# Tuning a nanobody against a cation diffusion facilitator protein

The target, a cation diffusion facilitator family protein from Gammaproteobacteria (possibly just one domain): MLAFTAFLLARETKGLLIGEPAHAHVTDSLLRIAASDPDVRAANGVFTMQMGPNQVVAALSAEFEDSRTTPQIEACVGRIEAAAKQQHPELTALFIKPQTPETWRAQRAQIESGAKTE

The starting binder, a 126-residue nanobody: QVQLVESGGGLVQPGGSLRLSCAASGSTGRVILSGWYRQAPGKQRELVAHITSDGSIKYADSVKGRFTISRDNAKNTVYLQMNSLKPEDTAVYYCNEQEEEGDDDGGGIPRIESSWGQGTQVTVSS

In silico complex, binder last:
């Protein structure tokens, strides 16, 4: 019993430590929620971090439509946060970063390079 | 970037029918979801129906039994058959397509690009 439980916890911790997504269900759902909003041009990606057994923090990279005002972007963020929290109660915080896909790809490549140091 | 062109909107009497079409061109990714949304004046855009790449379908409660979504993969076209139309269905109807980024990223966390058409007006008036 204890060895099996330790194995499951080690698996989740390894994902956090090496940057592998341990939360594929949450990640896929957040991307779809964001991409379904008319003010979002693209959902570039999501990083997640397990903070505790039922506590997840996520950062969503999104490209917004060019002609949106600041209040429109704020309303869009609010809609995405509300939908995400409703579907994923374990999500303690969701940070939504306005970002170009080029910048996102560069950041992802840096994280993947660090993860492949093994 | 995918380009989406809606057609089939118009003016109809209550109880009438329309069939909306959304033709997609320029796809460079894997389509994972196609859908129809609508927006009436002064209201937020709302889901009408969507169909996922694995064939799962969802309808808004207000249109169940009256509207049918379908996809013709050979034509890259999504259809919305609207029957028993009511004045409450009056809105601009928008086609939405979500694509995963191509596999040039080597299997990392997928990026989803969202594309919208410019909309087609549906007016149901007695």

The target site combines a helical stretch from Thr27 to Ser36, a loop containing Pro38, a strand running through Arg41 to Gly45, nearby Glu63, and a second helical patch carrying Pro101, Trp104, Arg105 and Arg108. The nanobody meets it mostly through CDR3, with framework Arg45 and Trp116 resting on target Pro38. Numbering runs sequentially along each chain and follows no antibody scheme.

Every structure and binding effect here comes from a model, and none is an experimental measurement. Each candidate is built on and compared with the baseline, the best design up to that point.

## 1. Serine 114 to threonine

Binder Ser114, in CDR3, sits against target Ala35, hydrogen bonds to its backbone, and pairs backbone to backbone with target Arg41.

With threonine, the nanobody is predicted to bind far worse, and the swap is dropped. The model finds no reliable pose, so there are no new contacts to read. The extra methyl group may crowd a snug spot.

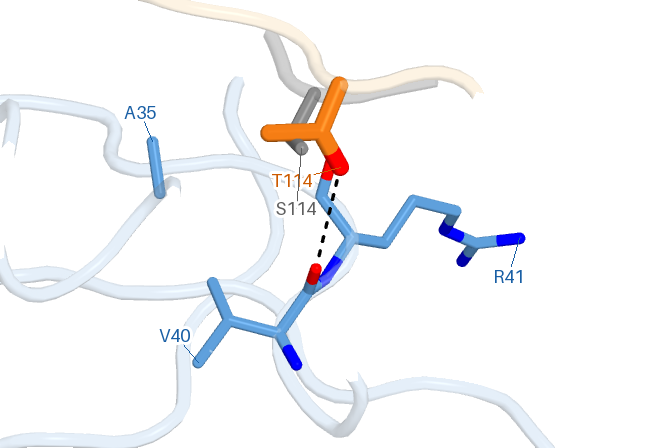
Serine 114 to threonine beside target Ala35, Val40 and Arg41, with the old side chain gray, the new one orange and target residues blue. Throughout, dashed lines are the polar contacts of just the one model drawn; the description keeps to bonds found in a majority of the models.

## 2. Isoleucine 109 to threonine

Binder Ile109, also in CDR3, lies against Thr27 and Leu31 on the target helix.

Predicted affinity increases, and Thr109 joins the baseline. It keeps the Thr27 contact, gives up Leu31, and hydrogen bonds to the backbone of target Val46. A small, partly polar side chain plausibly suits a place where a helix surface meets exposed backbone.

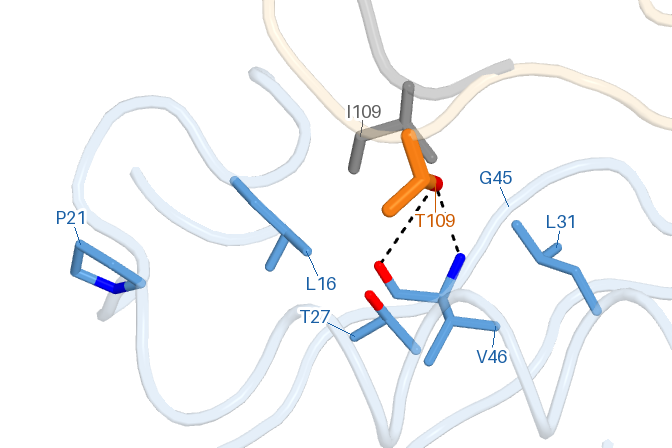
Isoleucine 109 to threonine, with target residues including Thr27, Leu31 and Val46.

## 3. Arginine 111 to tryptophan

Binder Arg111 forms a salt bridge with target Glu63, hydrogen bonds to Asn44, and leans on Asn44 and Pro101. It also sits near the like charge of target Arg105.

The modelled interaction gets much weaker, so arginine stays. Tryptophan touches target Asn44, Pro101 and Arg105, but both polar links disappear. Binder Glu101 also loses its salt bridge to Arg105, and binder Thr109 its bond to Val46. Arginine's polar partners apparently outweigh any relief from repulsion.

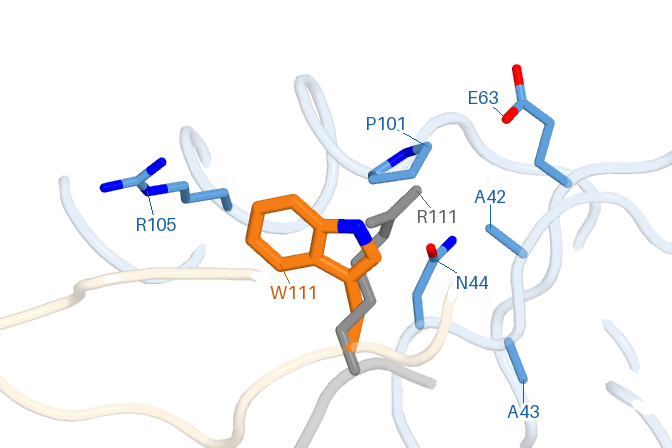
Arginine 111 to tryptophan among target residues including Asn44, Glu63, Pro101 and Arg105.

## 4. Serine 114 to aspartate

This swap puts a negative charge where binder Ser114 contacts target Ala35 and the Arg41 backbone.

The candidate is far less likely to bind, by the model, and is discarded without a dependable pose. Aspartate is larger than serine and cannot donate a side-chain hydrogen bond, so it probably fits poorly against backbone carbonyls.

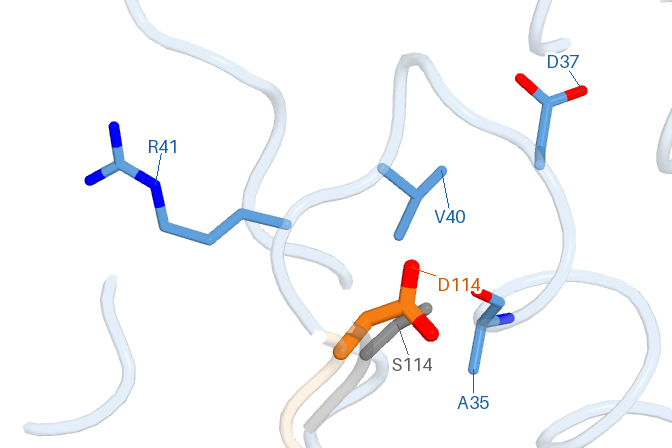
Serine 114 to aspartate near target Ala35, Asp37, Val40 and Arg41.

## 5. Glycine 102 to aspartate and glutamate 113 to tyrosine

Both binder positions are in CDR3. Gly102 has no lasting target contact, and Glu113 only grazes target Arg41 and Ala42.

The pair is predicted to impair binding, and neither is kept. Tyr113 settles on target Arg41, while Asp102 finds no partner. Binder Asp104 loses its salt bridge to target Arg108, and binder Thr109 its bond to Val46. The loop may be shifting, but either swap could be responsible.

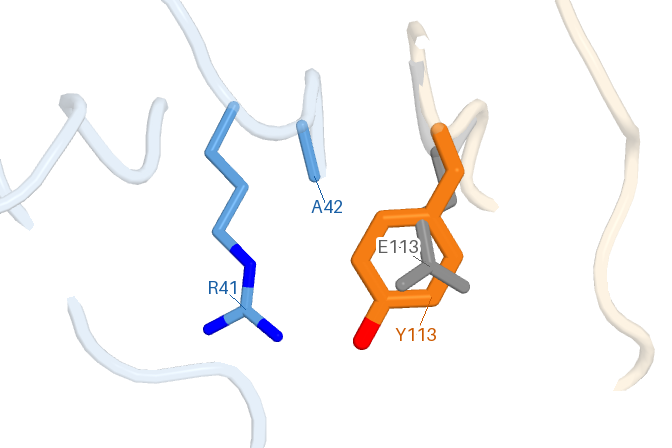
Glutamate 113 to tyrosine next to target Arg41 and Ala42.

## 6. Isoleucine 32 to glycine and serine 114 to glutamine

Binder Ile32, in CDR1, makes no regular contact with the target. Binder Ser114 holds target Ala35 and the Arg41 backbone.

Predicted affinity decreases, leaving the baseline unchanged. Gln114 retains serine's contacts and adds hydrogen bonds to the backbone of target Asp37 and Val40, while binder Glu113 gains contact with Ala42. However, binder Tyr37 releases target Ser36, and binder Asp104 releases Arg108. Gly32 stays out of contact. Extra hydrogen bonds do not guarantee a gain, though the swaps' effects cannot be separated.

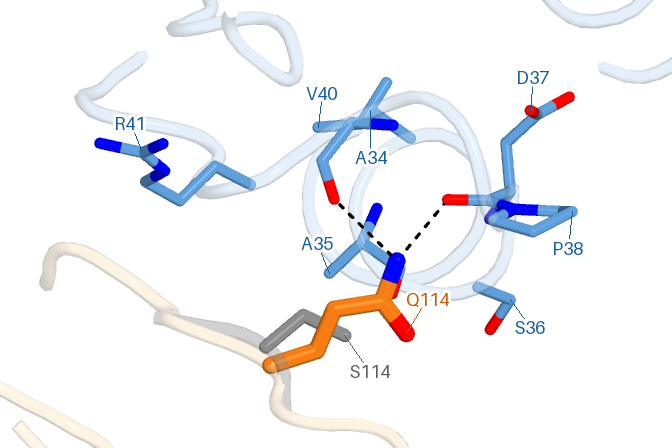
Serine 114 to glutamine, with target residues including Ala35, Asp37, Val40 and Arg41.

## 7. Serine 114 to threonine

The swap from candidate 1 now meets the Thr109 baseline, where binder Ser114 still touches target Ala35 and Arg41.

Again it is predicted to bind far worse and is rejected. This time there is a pose: threonine preserves the hydrogen bonds to both backbones, but rests on Arg41 instead of Ala35. Binder Asp104 loses target Arg108. These modest changes hardly explain so large a drop, although crowding by the branched side chain is plausible.

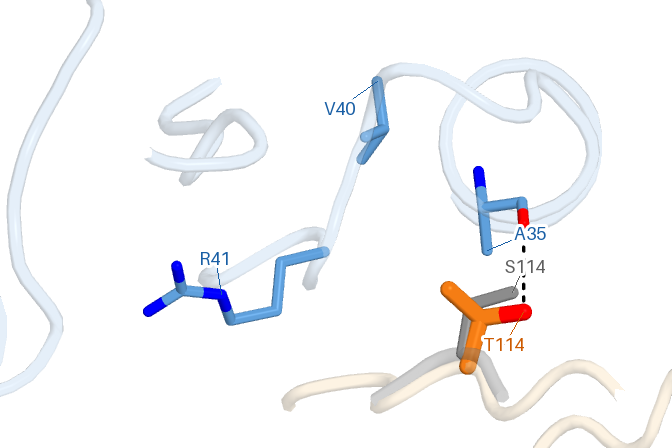
Serine 114 to threonine with target Ala35, Val40 and Arg41.

## 8. Aspartate 103 to glutamine

Binder Asp103, in an acidic run of CDR3, only brushes target Arg105.

Predicted binding is about the same, and the baseline stands. Glutamine finds no steady partner, and the salt bridges from binder Glu101 and Asp104 to target Arg105 and Arg108 lapse. The charge at 103 seems to contribute little.

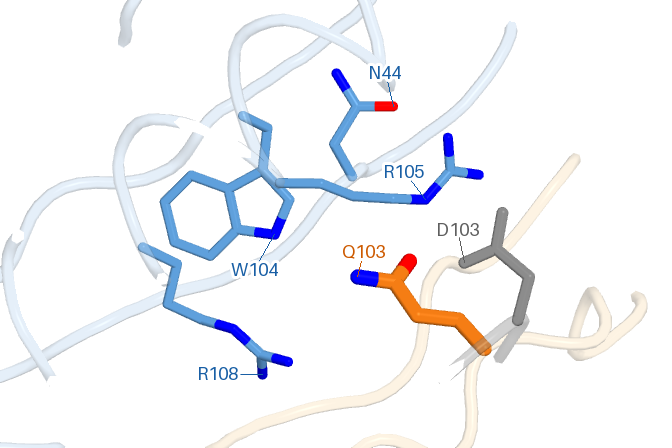
Aspartate 103 to glutamine near target Asn44, Trp104, Arg105 and Arg108.

## 9. Proline 110 to glutamate

Binder Pro110 rests its ring on target Leu31.

The modelled interaction gets weaker, so proline remains. Glutamate merely skims target Leu31, Ala43 and Asn44, and binder Thr109 loses its bond to Val46. Proline likely offers both a nonpolar face for the leucine and a rigid backbone that positions its neighbors.

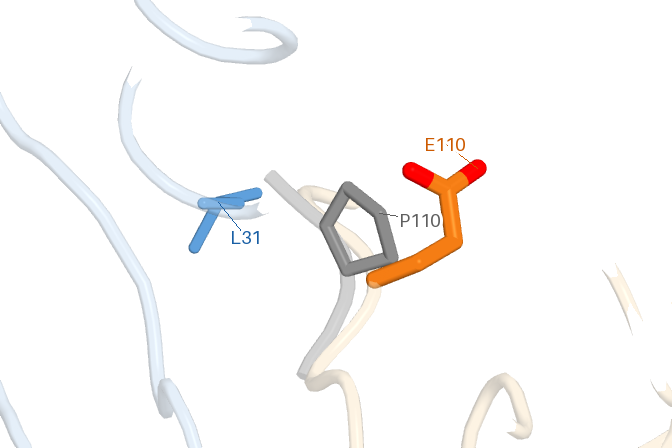
Proline 110 to glutamate beside target Leu31.

## 10. Glutamate 101 to aspartate

Binder Glu101 forms a salt bridge with target Arg105, and this swap shortens it by one carbon.

The model sees essentially no change in binding, and the swap is not adopted. Aspartate makes the same salt bridge, suggesting that either length can reach the flexible arginine.

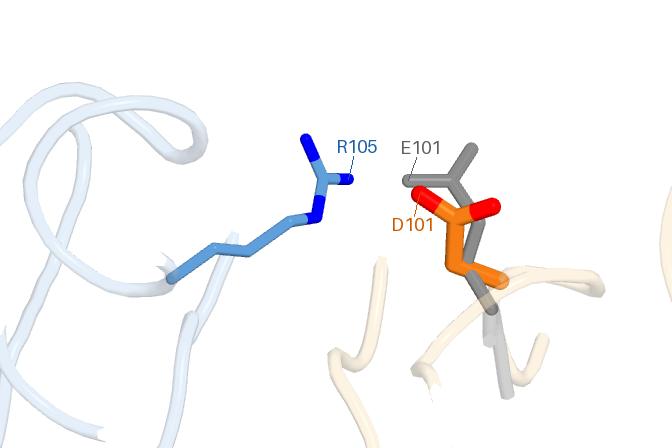
Glutamate 101 to aspartate with target Arg105.

## 11. Glycine 107 to glutamine

Binder Gly107, in CDR3, has only a glancing contact with target Arg108.

Predicted affinity holds roughly level, so glycine stays. Glutamine makes no consistent contact and may simply face solvent. Binder Asp104 loses its salt bridge to Arg108, which again looks dispensable.

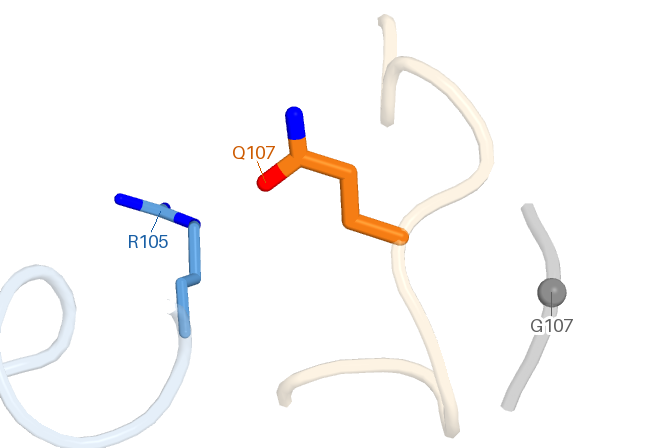
Glycine 107 to glutamine near target Arg105, with the old binder laid onto the new pose.

## 12. Aspartate 103 to tryptophan

A large aromatic side chain replaces binder Asp103 and its faint contact with target Arg105.

This candidate is predicted to bind better and becomes the baseline. Trp103 nestles against target Asn44, Pro101, Trp104, Arg105 and Arg108. Binder Asp104 switches from Arg108 to Arg105, and binder Asp105 engages Arg105 too. Binder Glu101 loses its salt bridge, and binder Thr109 its Val46 bond. The broad ring probably covers a surface that aspartate and glutamine leave unused, and aromatic faces pair well with proline and arginine.

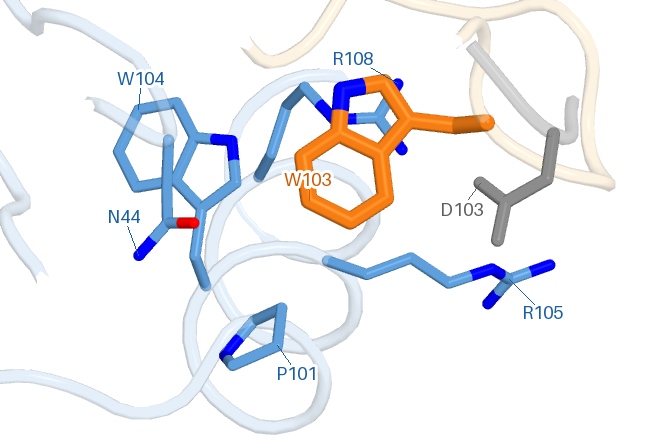
Aspartate 103 to tryptophan with target Asn44, Pro101, Trp104, Arg105 and Arg108.

## 13. Aspartate 105 to glutamate

Binder Asp105 lies against target Arg105 and forms salt bridges with both Arg105 and Arg108.

Lengthening it is predicted to impair binding severely, so aspartate is retained. Glutamate has no stable target contact, and binder Trp103 comes away from target Asn44, Trp104 and Arg105. With the charge unchanged, the likely problem is geometry: the shorter acid may hold the loop where the tryptophan can seat.

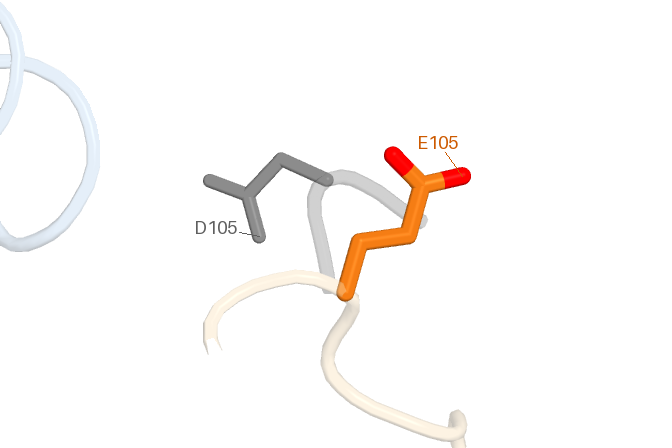
Aspartate 105 to glutamate, with the old binder laid onto the new pose and no target residue close enough to draw.

## 14. Serine 114 to asparagine

Binder Ser114 still hydrogen bonds to and touches target Ala35, alongside its backbone pairing with Arg41.

With asparagine, the design is less likely to bind, by the model, and is set aside. Asn114 keeps the hydrogen bonds and adds one to the backbone of target Val40, but neither it nor binder Gln98 now sits snugly on Ala35. The larger side chain may be nudging the helix away.

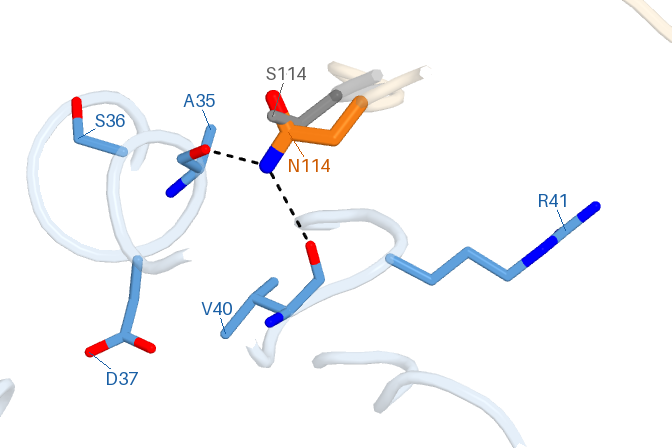
Serine 114 to asparagine among target Ala35, Ser36, Asp37, Val40 and Arg41.

## 15. Glycine 108 to tyrosine

Binder Gly108, in CDR3, lightly touches target Arg108 and Glu112.

Predicted affinity decreases sharply, and glycine is kept. Tyrosine reaches target Glu20 and Glu112, but binder Trp103 loses target Asn44, Pro101 and Trp104. Added bulk or lost flexibility probably reshapes the loop, trading a central contact for peripheral ones.

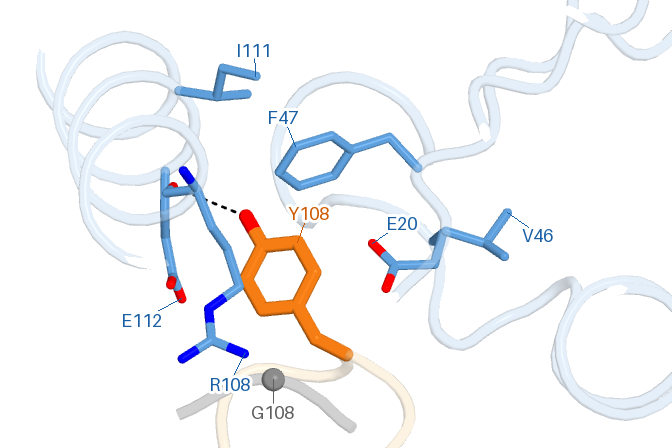
Glycine 108 to tyrosine, with target residues including Glu20, Arg108 and Glu112.

## 16. Asparagine 96 to histidine and serine 114 to alanine

Binder Asn96, at the base of CDR3, has no persistent target contact. Binder Ser114 meets target Ala35 and Arg41 as before.

The modelled interaction gets stronger, and both swaps enter the baseline. Ala114 gives up the side-chain hydrogen bond but still touches Ala35 and pairs with the Arg41 backbone. His96 just brushes target Ala35 and Ser36. Target Arg32 gains a contact from binder Leu33 and a hydrogen bond to its backbone from binder Gln98. The helix may be seating closer, though neither swap can be credited alone.

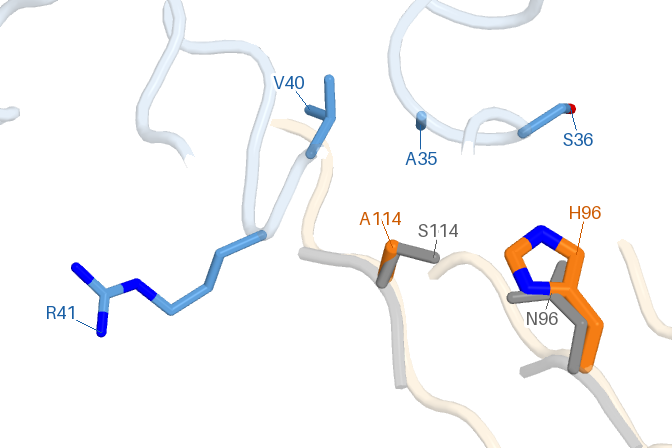
Serine 114 to alanine and asparagine 96 to histidine, with target Ala35, Ser36, Val40 and Arg41.

## 17. Aspartate 104 to glutamate and threonine 109 to histidine

Binder Asp104 forms a salt bridge with target Arg105, and binder Thr109 now rests on target Leu31.

The combination is predicted to bind much worse and is not carried forward. Glu104 scarcely meets Arg105, His109 moves to target Thr27, and binder Trp103 loses target Asn44, Pro101 and Trp104. Either larger side chain could be displacing the loop.

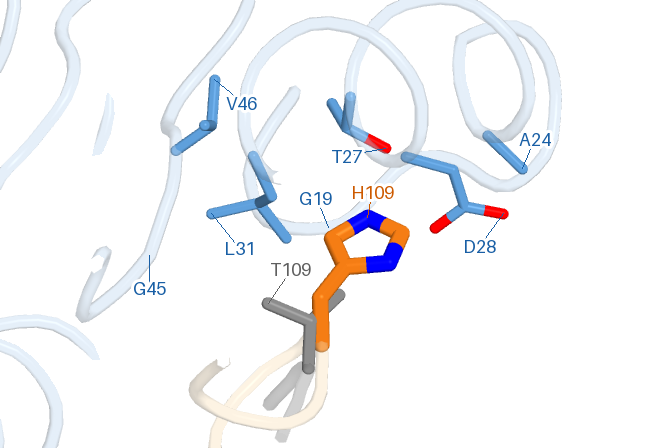
Threonine 109 to histidine, with target residues including Thr27, Leu31 and Val46.

## 18. Tryptophan 103 to aspartate

This swap restores the starting residue where binder Trp103 contacts target Asn44, Pro101, Trp104, Arg105 and Arg108.

The candidate is far less likely to bind, by the model, so tryptophan stays. Aspartate forms a salt bridge with Arg108, but binder Asp104 and Asp105 let go of target Arg105, and binder Arg111 ends up near that like charge. The ring appears to organize its neighbors as well as cover the target.

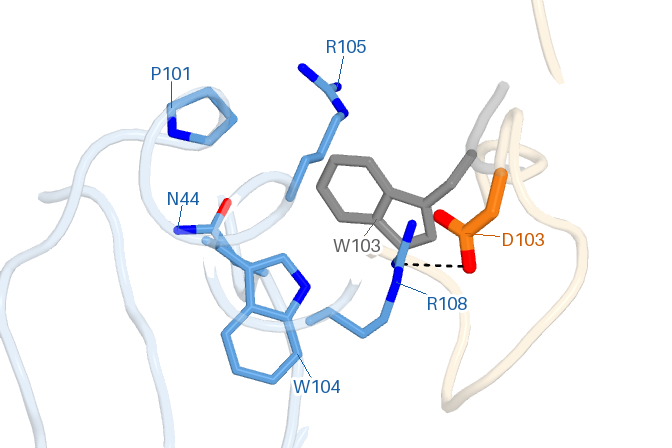
Tryptophan 103 to aspartate with target Asn44, Pro101, Trp104, Arg105 and Arg108.

## What this target wants from a binder

The best design is candidate 16: QVQLVESGGGLVQPGGSLRLSCAASGSTGRVILSGWYRQAPGKQRELVAHITSDGSIKYADSVKGRFTISRDNAKNTVYLQMNSLKPEDTAVYYCHEQEEEGWDDGGGTPRIEASWGQGTQVTVSS

It carries His96, Trp103, Thr109 and Ala114. It is predicted to bind far better than the starting nanobody, and the model is confident of its interface.

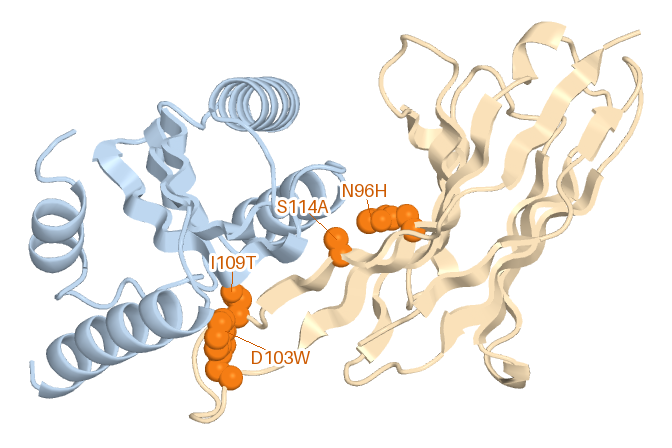
The whole final complex, with the target pale blue, the binder pale orange and side chains that differ from the start as orange spheres.

At the target's arginine-rich helix, the predictions favor tryptophan at binder position 103, followed by short acids. Binder Asp104 and Asp105 both pair with target Arg105, and Asp105 also reaches Arg108. The preference for aspartate is shown in isolation only at 105. Nearby, they favor arginine at binder 111 to meet target Glu63 and Asn44.

Along the other helix and the strand, they favor compact residues: threonine at binder 109, proline at 110, and a very small side chain at 114, where alanine is tested only together with His96. Binder Ile112 and Ala114 pair with the backbone of target Ala43 and Arg41. Binder Leu33, Tyr37 and Gln98 hold the target helix at Arg32, Ala35 and Ser36, while binder Arg45 and Trp116 cover Pro38. Those supporting positions, like Ile112, are never varied.

The swaps tried at binder 101 and 107 make little predicted difference. The predictions argue against anything larger than serine at 114, an aromatic in place of Arg111, a longer acid at 105, and bulk at 108 or any other change that unseats Trp103.